# Design review: a minibinder against an Oerskovia leucine-rich repeat domain-containing protein

Target sequence: MSPRPVGAVPASIVGGLEILYVQGRLHAELDLARAQRLRSLTLAQDQVEALSSAPVLEHCGLESATRFSSSIFEGCATLRSAFVTADNRAANPGWDFSAQGEFPLERLTLMDGGARSLDGIAALPRLRGLTILPREDAGLEQHLDLRPLAACSRLRRLVLHRSGTLDNAHVLDELTDLETVKVRRGAVDRTVEDRAWLRVL

Starting binder sequence: MNNMKLVFYRVGDDGTKRLYILEFDGDKIIVRYADVTDGEYDYEDGKLYEYLIDEVDESIVKEIGFKNLEDFKALVEIVKAMKEN

In silico complex, binder last:
């Protein structure tokens, strides 16, 4: 038992909470089912059993994450934005988009964890922004096939500049709302280097 | 600098609605609040109140958004535990 809680967040506070931001570990019990107004939660991932316990949650930040699956968003009907930072000790973290269902996320940021495949990202049809920034030491060896992004027709911003190779980037021409795609030098085929949406970092 | 920031909603005895923004900074608590008007939160710049944690008593505690001193002290213990780890 690694955490050493000193009690619980007082019930009189929990019922009114709209935002809880904790950098580090919360050394207290938190009853998310009682947090009926909680719209934004930032907490270590292992202190959150189920995000769906917070019924009106719109934004989550999950620190020190060790679970890298879209299934963590199951039951979260109101969740529009997620920011997940991988635990620095997690071995070769890679996001899995293959969870069943559709999730209403509009923004997803994956820090220090990557994705080996975007298969299943069609489950996030409302995405306007996607950021995947793997650890610098792991991202350069990765190929990432962009073809599944054709299903994210509302995508406006794509940030992938820590990925080494981005295959099939021409599919992004199908995304009529696309404004910005940030990539590293050399990540995309020369045939797409002149696109107005492309930003080389 | 802070490890914890809380924003929570209160309805006062007279029905007034207020959001409290609490940030812990060392031995101090920094408190701001936003009035809730027509469903919108109006965060007022320049209305920032600072208290030494040890000086918060029954006369102050409700003004900074807590039901009672017991609840305030419980939250203080949580914050102290966070800083020790």
């Amino acid at each position: 038992m690694s955490p050493r809680p000193v009690g619980a967040v007082p019930a009189s506070i929990v019922g009114g909470l709209e935002i809880l931001y904790v950098q580090g570990r919360l050394h207290a019990e938190l009853d998310l089912a009682r947090a009926q107004r909680l719209r934004s939660l930032t907490l270590a991932q292992d202190q959150v059993e189920a995000l769906s316990s917070a019924p009106v949650l719109e934004h989550c930040g999950l620190e020190s994450a060790t679970r890298f699956s879209s299934s963590i968003f199951e039951g979260c009907a109101t969740l529009r934005s997620a920011f997940v930072t991988a635990d620095n000790r997690a071995a070769n973290p890679g996001w899995d988009f293959s969870a069943q269902g559709e999730f209403p996320l509009e923004r997803l940021t994956l820090m220090d964890g990557g994705a080996r495949s975007l298969d299943g990202i069609a489950a996030l049809p409302r995405l306007r922004g996607l950021t995947i920034l793997p650890r610098e030491d792991a991202g350069l060896e990765q190929h990432l096939d962009l073809r599944p992004l054709a299903a994210c027709s509302r995508l406006r911003r794509l940030v992938l500049h820590r990925s080494g190779t981005l295959d099939n980037a021409h599919v992004l021409d199908e995304l009529t709302d696309l404004e910005t795609v940030k990539v590293r030098r050399g990540a995309v085929d020369r045939t797409v280097e002149d696109r107005a949406w492309l930003r080389v970092l | 600098m802070n490890n914890m920031k809380l924003v929570f909603y209160r309805v006062g005895d007279d029905g007034t609605k207020r959001l409290y923004i609490l940030e812990f900074d060392g031995d101090k608590i920094i408190v701001r609040y936003a009035d809730v008007t027509d469903g919108e939160y109006d965060y007022e710049d320049g209305k920032l109140y600072e208290y030494l944690i040890d000086e918060v008593d029954e006369s102050i505690v409700k003004e900074i958004g807590f039901k009672n001193l017991e609840d305030f002290k419980a939250l203080v213990e949580i914050v102290k535990a966070m800083k020790e780890n």

Every structure and binding outcome described here came from computational prediction, and none was measured.

## M82F and N85F

The first candidate combined M82F in the binder's helix 2 with N85F at its C-terminus, and was a much poorer predicted binder than the starting design. Both original residues had rested against target H27, and N85 had also hydrogen-bonded to target R4. The candidate could not be placed reliably on the target. The rings may have been too bulky, but neither change was tested alone.

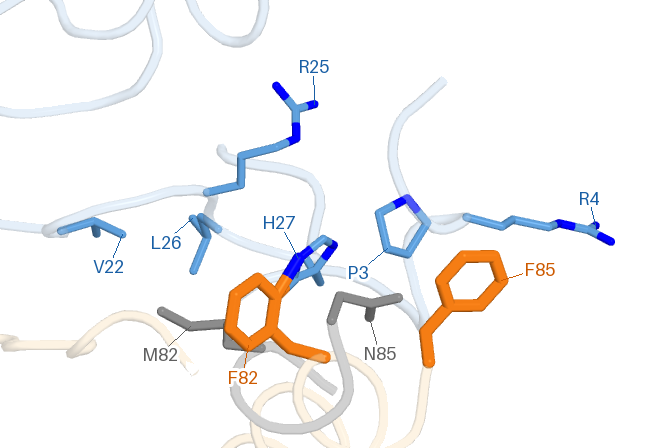
M82F and N85F near target R4, V22 and H27, with old side chains in gray, new ones in orange and target residues in blue. Only one of the repeated predictions is pictured each time, with dashes for its possible hydrogen bonds; the discussion ignores those that don't recur across predictions.

## E77K

E77K, in helix 2, was predicted to improve binding. The glutamate had only grazed target V6, whereas the lysine packed against it. Lysine's longer hydrocarbon stem probably made a better partner for the nonpolar valine. This candidate replaced the starting design as the incumbent, the design on which further changes were made.

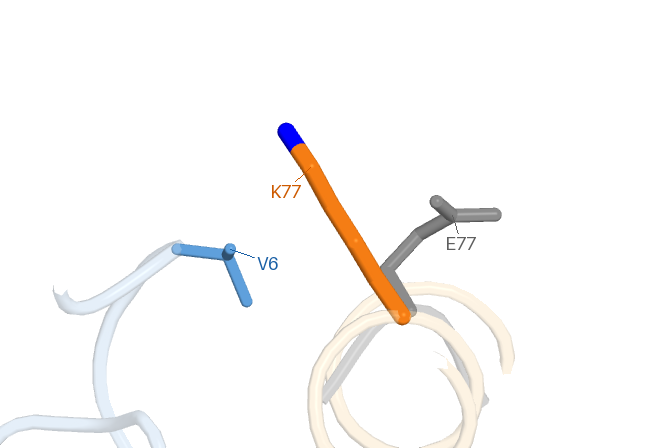
E77K beside target V6.

## F8N

With F8N in strand 1, predicted binding was essentially unchanged. The phenylalanine had lain against target I13, G16 and L17; asparagine kept the G16 contact and hydrogen-bonded to the L17 backbone. Among other adjustments, binder L75 picked up target I13 and binder A74 met target P10, which may have offset the loss of the ring. The change was not carried forward.

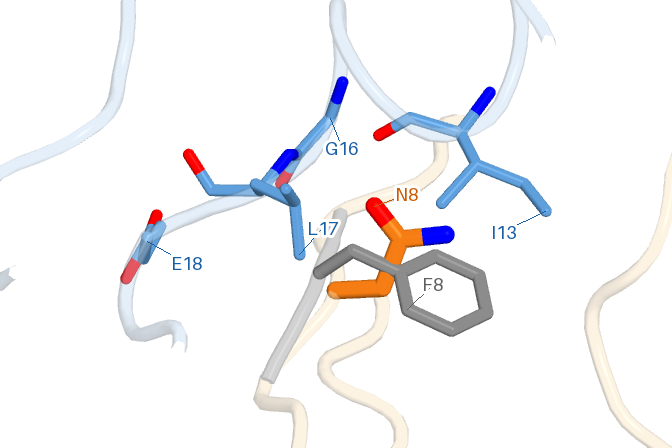
F8N with target I13, G16, L17 and E18.

## A81S and M82H

The modelled interaction became much weaker when A81S and M82H were made together in helix 2. Serine kept alanine's contacts with target V6 and H27. Histidine exchanged methionine's packing against target V22 and H27 for hydrogen bonds to the backbone of target Q23 and R25, while binder N85 gained a hydrogen bond to H27. The polar contacts may have been poor compensation for lost packing, although the effects of the two changes could not be separated.

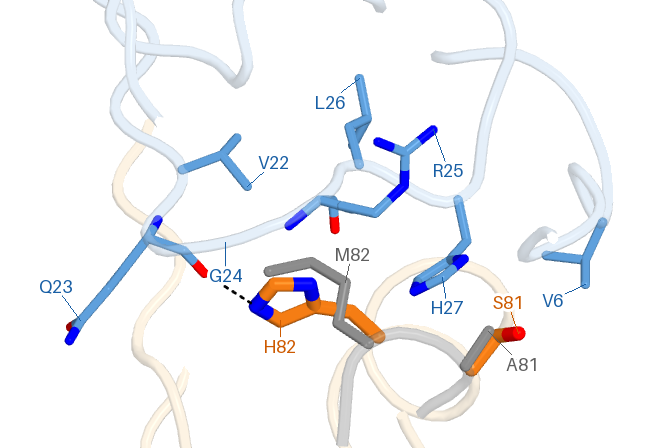
A81S and M82H with target V6 and the stretch from V22 to H27.

## L6T

L6T, in strand 1, was predicted to impair binding severely. Leucine had nestled against target L17 and L20, and with threonine no dependable binding arrangement emerged. A shorter, partly polar side chain was probably unable to cover this hydrophobic patch.

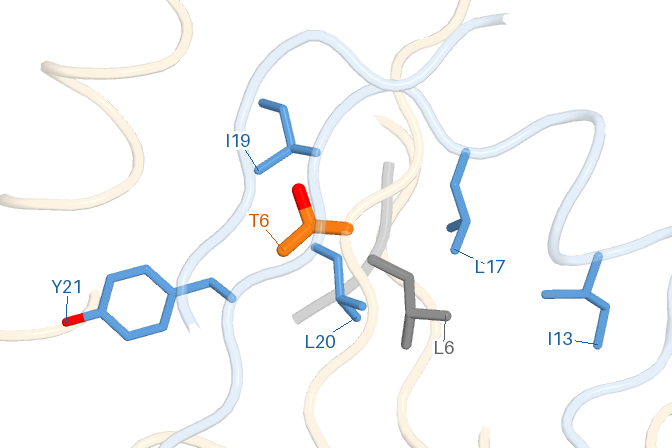
L6T among target I13, L17, I19 and L20.

## Y9F and D71P

Pairing Y9F in strand 1 with D71P in helix 2 gave a far poorer predicted binder. Y9 had formed a backbone hydrogen bond with target G16 and leaned on G16 and R37, while D71 had touched target P10 and hydrogen-bonded to S12. The new complex was too uncertain to interpret. Phenylalanine removes only a hydroxyl, whereas proline lacks a hydrogen-bonding side chain and can distort a helix, so D71P was the likelier cause on chemical grounds.

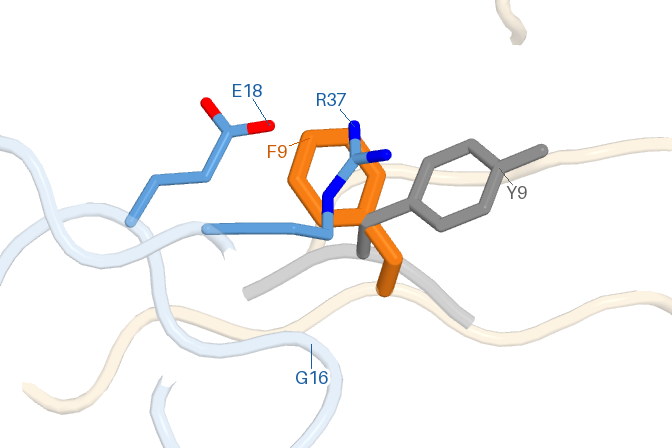
Y9F laid onto the incumbent's pose, near target G16, E18 and R37.

## L19F and K77R

Predicted binding was weaker with L19F in strand 2 and K77R in helix 2. Phenylalanine contacted target E18 as leucine had, but arginine only brushed target V6, and binder F8 lost its contact with target G16. Looser packing at V6 would agree with the E77K result, though the larger side chain at position 19 may also have contributed.

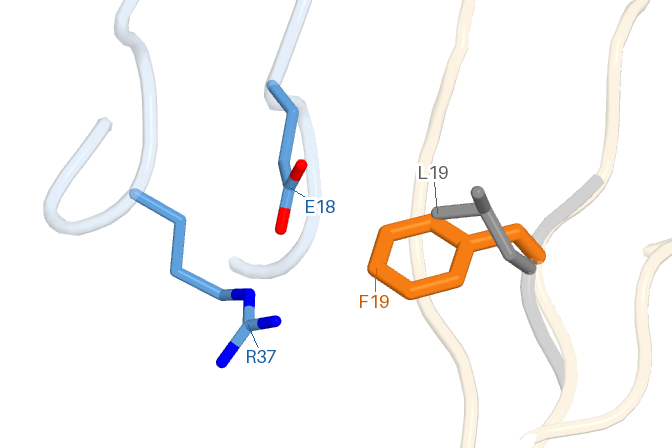
L19F beside target E18 and R37.

## I78W

The modelled interface deteriorated sharply with I78W in helix 2. Isoleucine had fitted among target V6, V9 and A28, a cluster of small nonpolar side chains. The candidate had no credible bound position, plausibly because the indole ring was too large for that space.

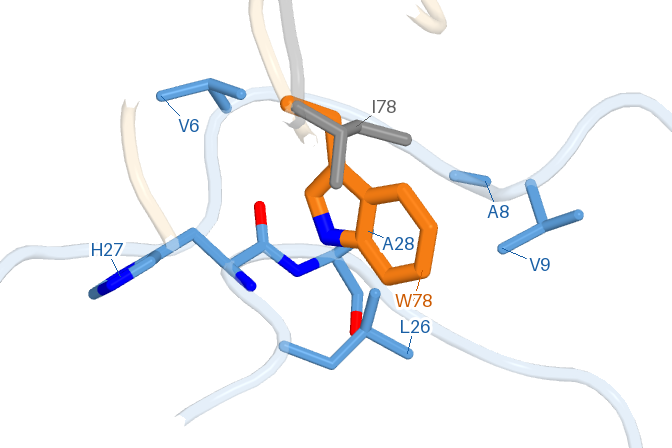
I78W superimposed on the incumbent's pose, among target V6, V9 and A28.

## A81E

A81E, in helix 2, produced a poorer predicted binder. Alanine had touched both target V6 and H27, but glutamate kept only H27, and binder K77 and I78 also lost their hold on V6. The longer, charged side chain may have disturbed how the helix sat against that valine.

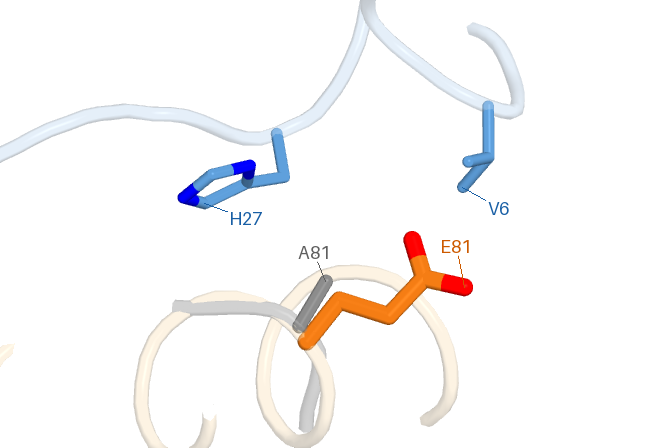
A81E with target V6 and H27.

## D71T

With D71T alone in helix 2, predicted binding was much weaker. Aspartate had packed against target P10 and hydrogen-bonded to target S12; the threonine candidate could not be positioned with any certainty. S12 lies at the start of a short target helix, a setting that often suits a carboxylate, and threonine's neutral hydroxyl may have been an inadequate substitute.

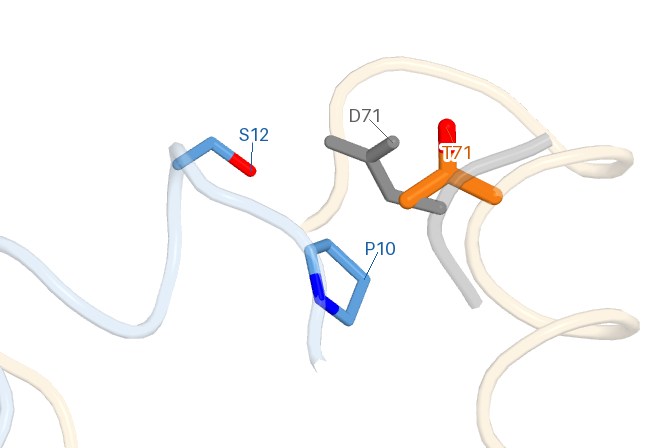
D71T laid onto the incumbent's pose, beside target P10 and S12.

## K5P

K5P, in strand 1, was predicted to impair binding. The lysine's backbone had hydrogen-bonded to that of target Y21, whereas proline made no lasting contact. The binder shifted so that its V7 paired with target Y21 and its Y9 with target E18 and I19. Binder N3 lost target Q23, and binder L6 left target L17 and L20. Proline has no backbone NH to donate, which probably disfavored the original strand register.

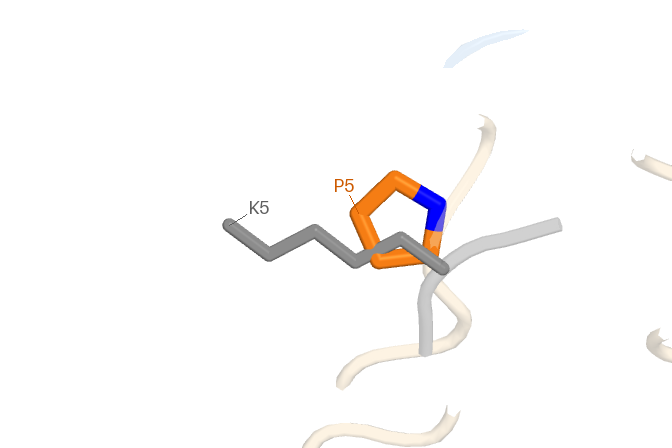
K5P, with the earlier binder laid onto the new pose and no target residue near enough to draw.

## Y9D

The modelled interaction got weaker with Y9D in strand 1. Aspartate preserved the backbone hydrogen bond to target G16 and formed a salt bridge with target R37, but it also sat near the negative charge of target E18. That repulsion, along with the loss of tyrosine's packing against G16 and R37, likely outweighed the new attraction. Binder I78 also lost contact with target V9.

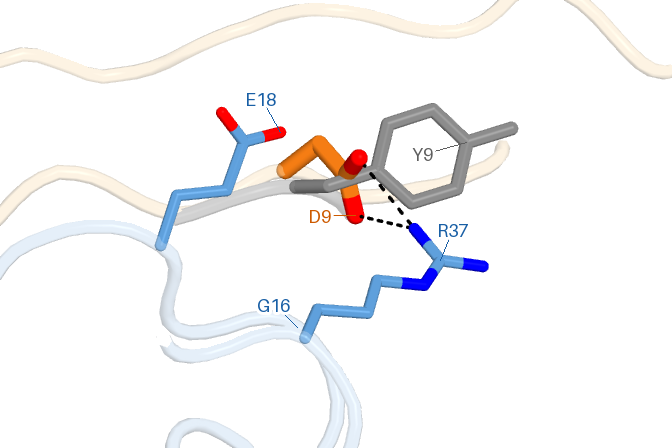
Y9D near target G16, E18 and R37.

## D71L and K77P

The candidate carrying D71L and K77P, both in helix 2, was a much poorer predicted binder. No trustworthy complex was obtained. Leucine could not reproduce aspartate's hydrogen bond to target S12, and proline replaced the lysine that had contacted target V6 while risking a kink in the helix. Either change might have been enough.

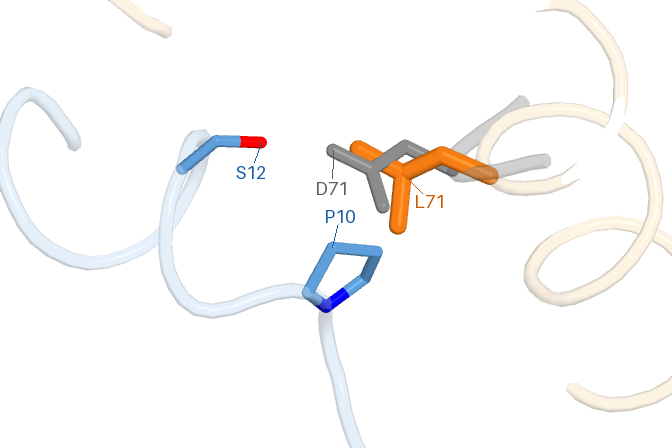
D71L superimposed on the incumbent's pose, near target P10 and S12.

## V7I

V7I added a single carbon to strand 1, and the modelled interface deteriorated greatly. Like valine, isoleucine paired with the backbone of target E18 and I19 and packed against I19. Elsewhere, binder M82 lost target V22, binder Y9 traded packing against target G16 for E18, and binder N85 gained target P3 and H27. These modest rearrangements did not explain so large a decline.

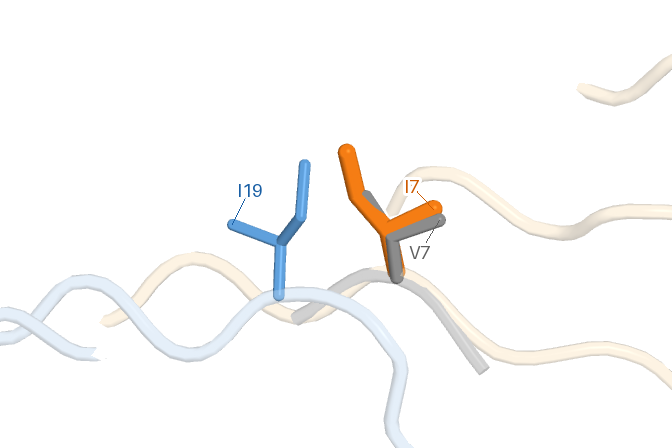
V7I beside target I19.

## L6F and A81V

Together, L6F in strand 1 and A81V in helix 2 weakened predicted binding. Each larger residue kept its predecessor's partners: target L17 and L20 for F6, and target V6 and H27 for V81. However, binder I78 lost target V9 and binder M82 lost target V22. Added bulk at either site may have eased the helix away from the target.

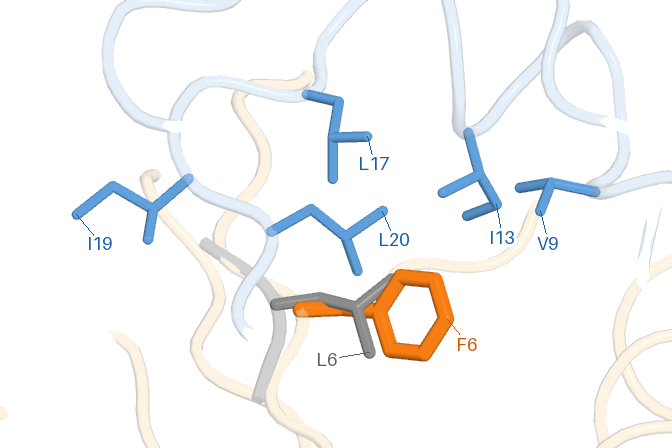
L6F among target V9, I13, L17 and L20.

## A81G

A81G, in helix 2, made the modelled interaction far weaker. Glycine lost alanine's contact with target V6 and scarcely reached H27, and binder K77 and I78 again parted from V6. Alanine's methyl group probably filled a small space at the interface, and glycine's flexibility may also have loosened the helix.

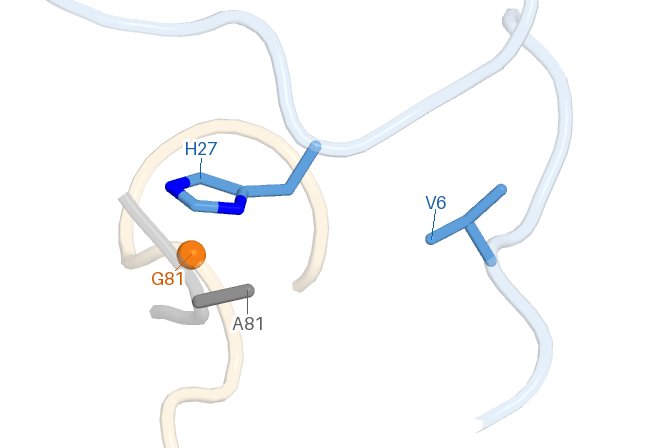
A81G with target V6 and H27.

## F8I and A74Q

Combining F8I in strand 1 with A74Q in helix 2 gave a better predicted binder, which became the incumbent. Alanine had hardly reached target P10; glutamine packed against it and hydrogen-bonded to the backbone of target A8. Isoleucine kept the contact with target G16 but gave up I13 and L17, and binder L75 took up I13, as it had with F8N. Glutamine's added reach offered a plausible explanation, but neither change was tested alone.

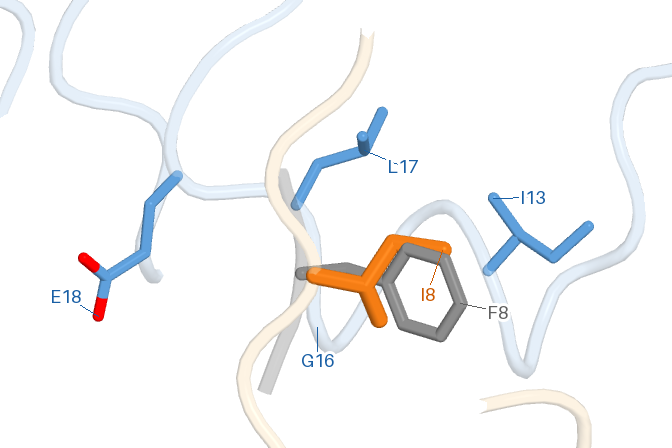
F8I with target I13, G16, L17 and E18.

## The design with F8I, A74Q and E77K

The best design overall carried F8I, A74Q and E77K. Its predicted binding was much stronger than that of the starting design, and its interface was modelled with confidence.

Final binder sequence: MNNMKLVIYRVGDDGTKRLYILEFDGDKIIVRYADVTDGEYDYEDGKLYEYLIDEVDESIVKEIGFKNLEDFKQLVKIVKAMKEN

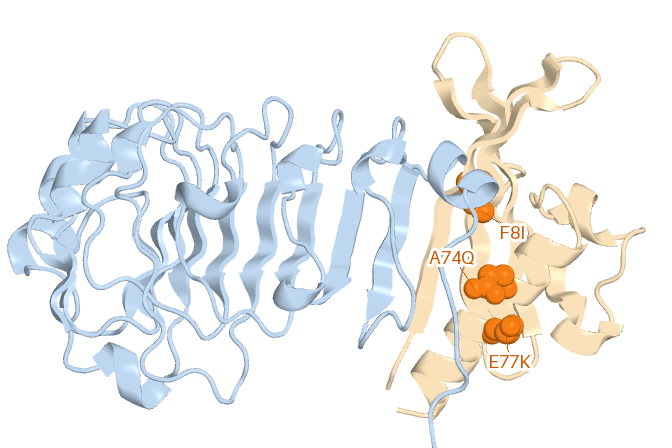
The final complex, with the target in pale blue, the binder in pale orange and the side chains from F8I, A74Q and E77K as orange spheres.

The predictions favored a binder that paired a strand with the target's backbone and laid a helix against the neighboring loops. In strand 1, binder N3, K5, V7 and Y9 carried the pairing along target G16 to Q23. Leucine was preferred at position 6 against target L17 and L20, valine at 7 against I19, and tyrosine at 9 beside E18 and R37. Position 8 was more permissive and did not need an aromatic ring.

In helix 2, the predictions favored aspartate at 71 for hydrogen bonding to target S12, lysine at 77 against target V6, a medium-sized aliphatic residue at 78 and alanine at 81. Glutamine at 74, reaching the target backbone, and methionine at 82, covering target V22 and H27, also appeared suitable, although that evidence came only from paired changes.

The predictions argued against proline in the paired strand, threonine at binder position 6 or 71, a negative charge at 9, a bulky ring at 78, and glycine or glutamate at 81. Even the conservative step from valine to isoleucine at position 7 carried a large predicted cost.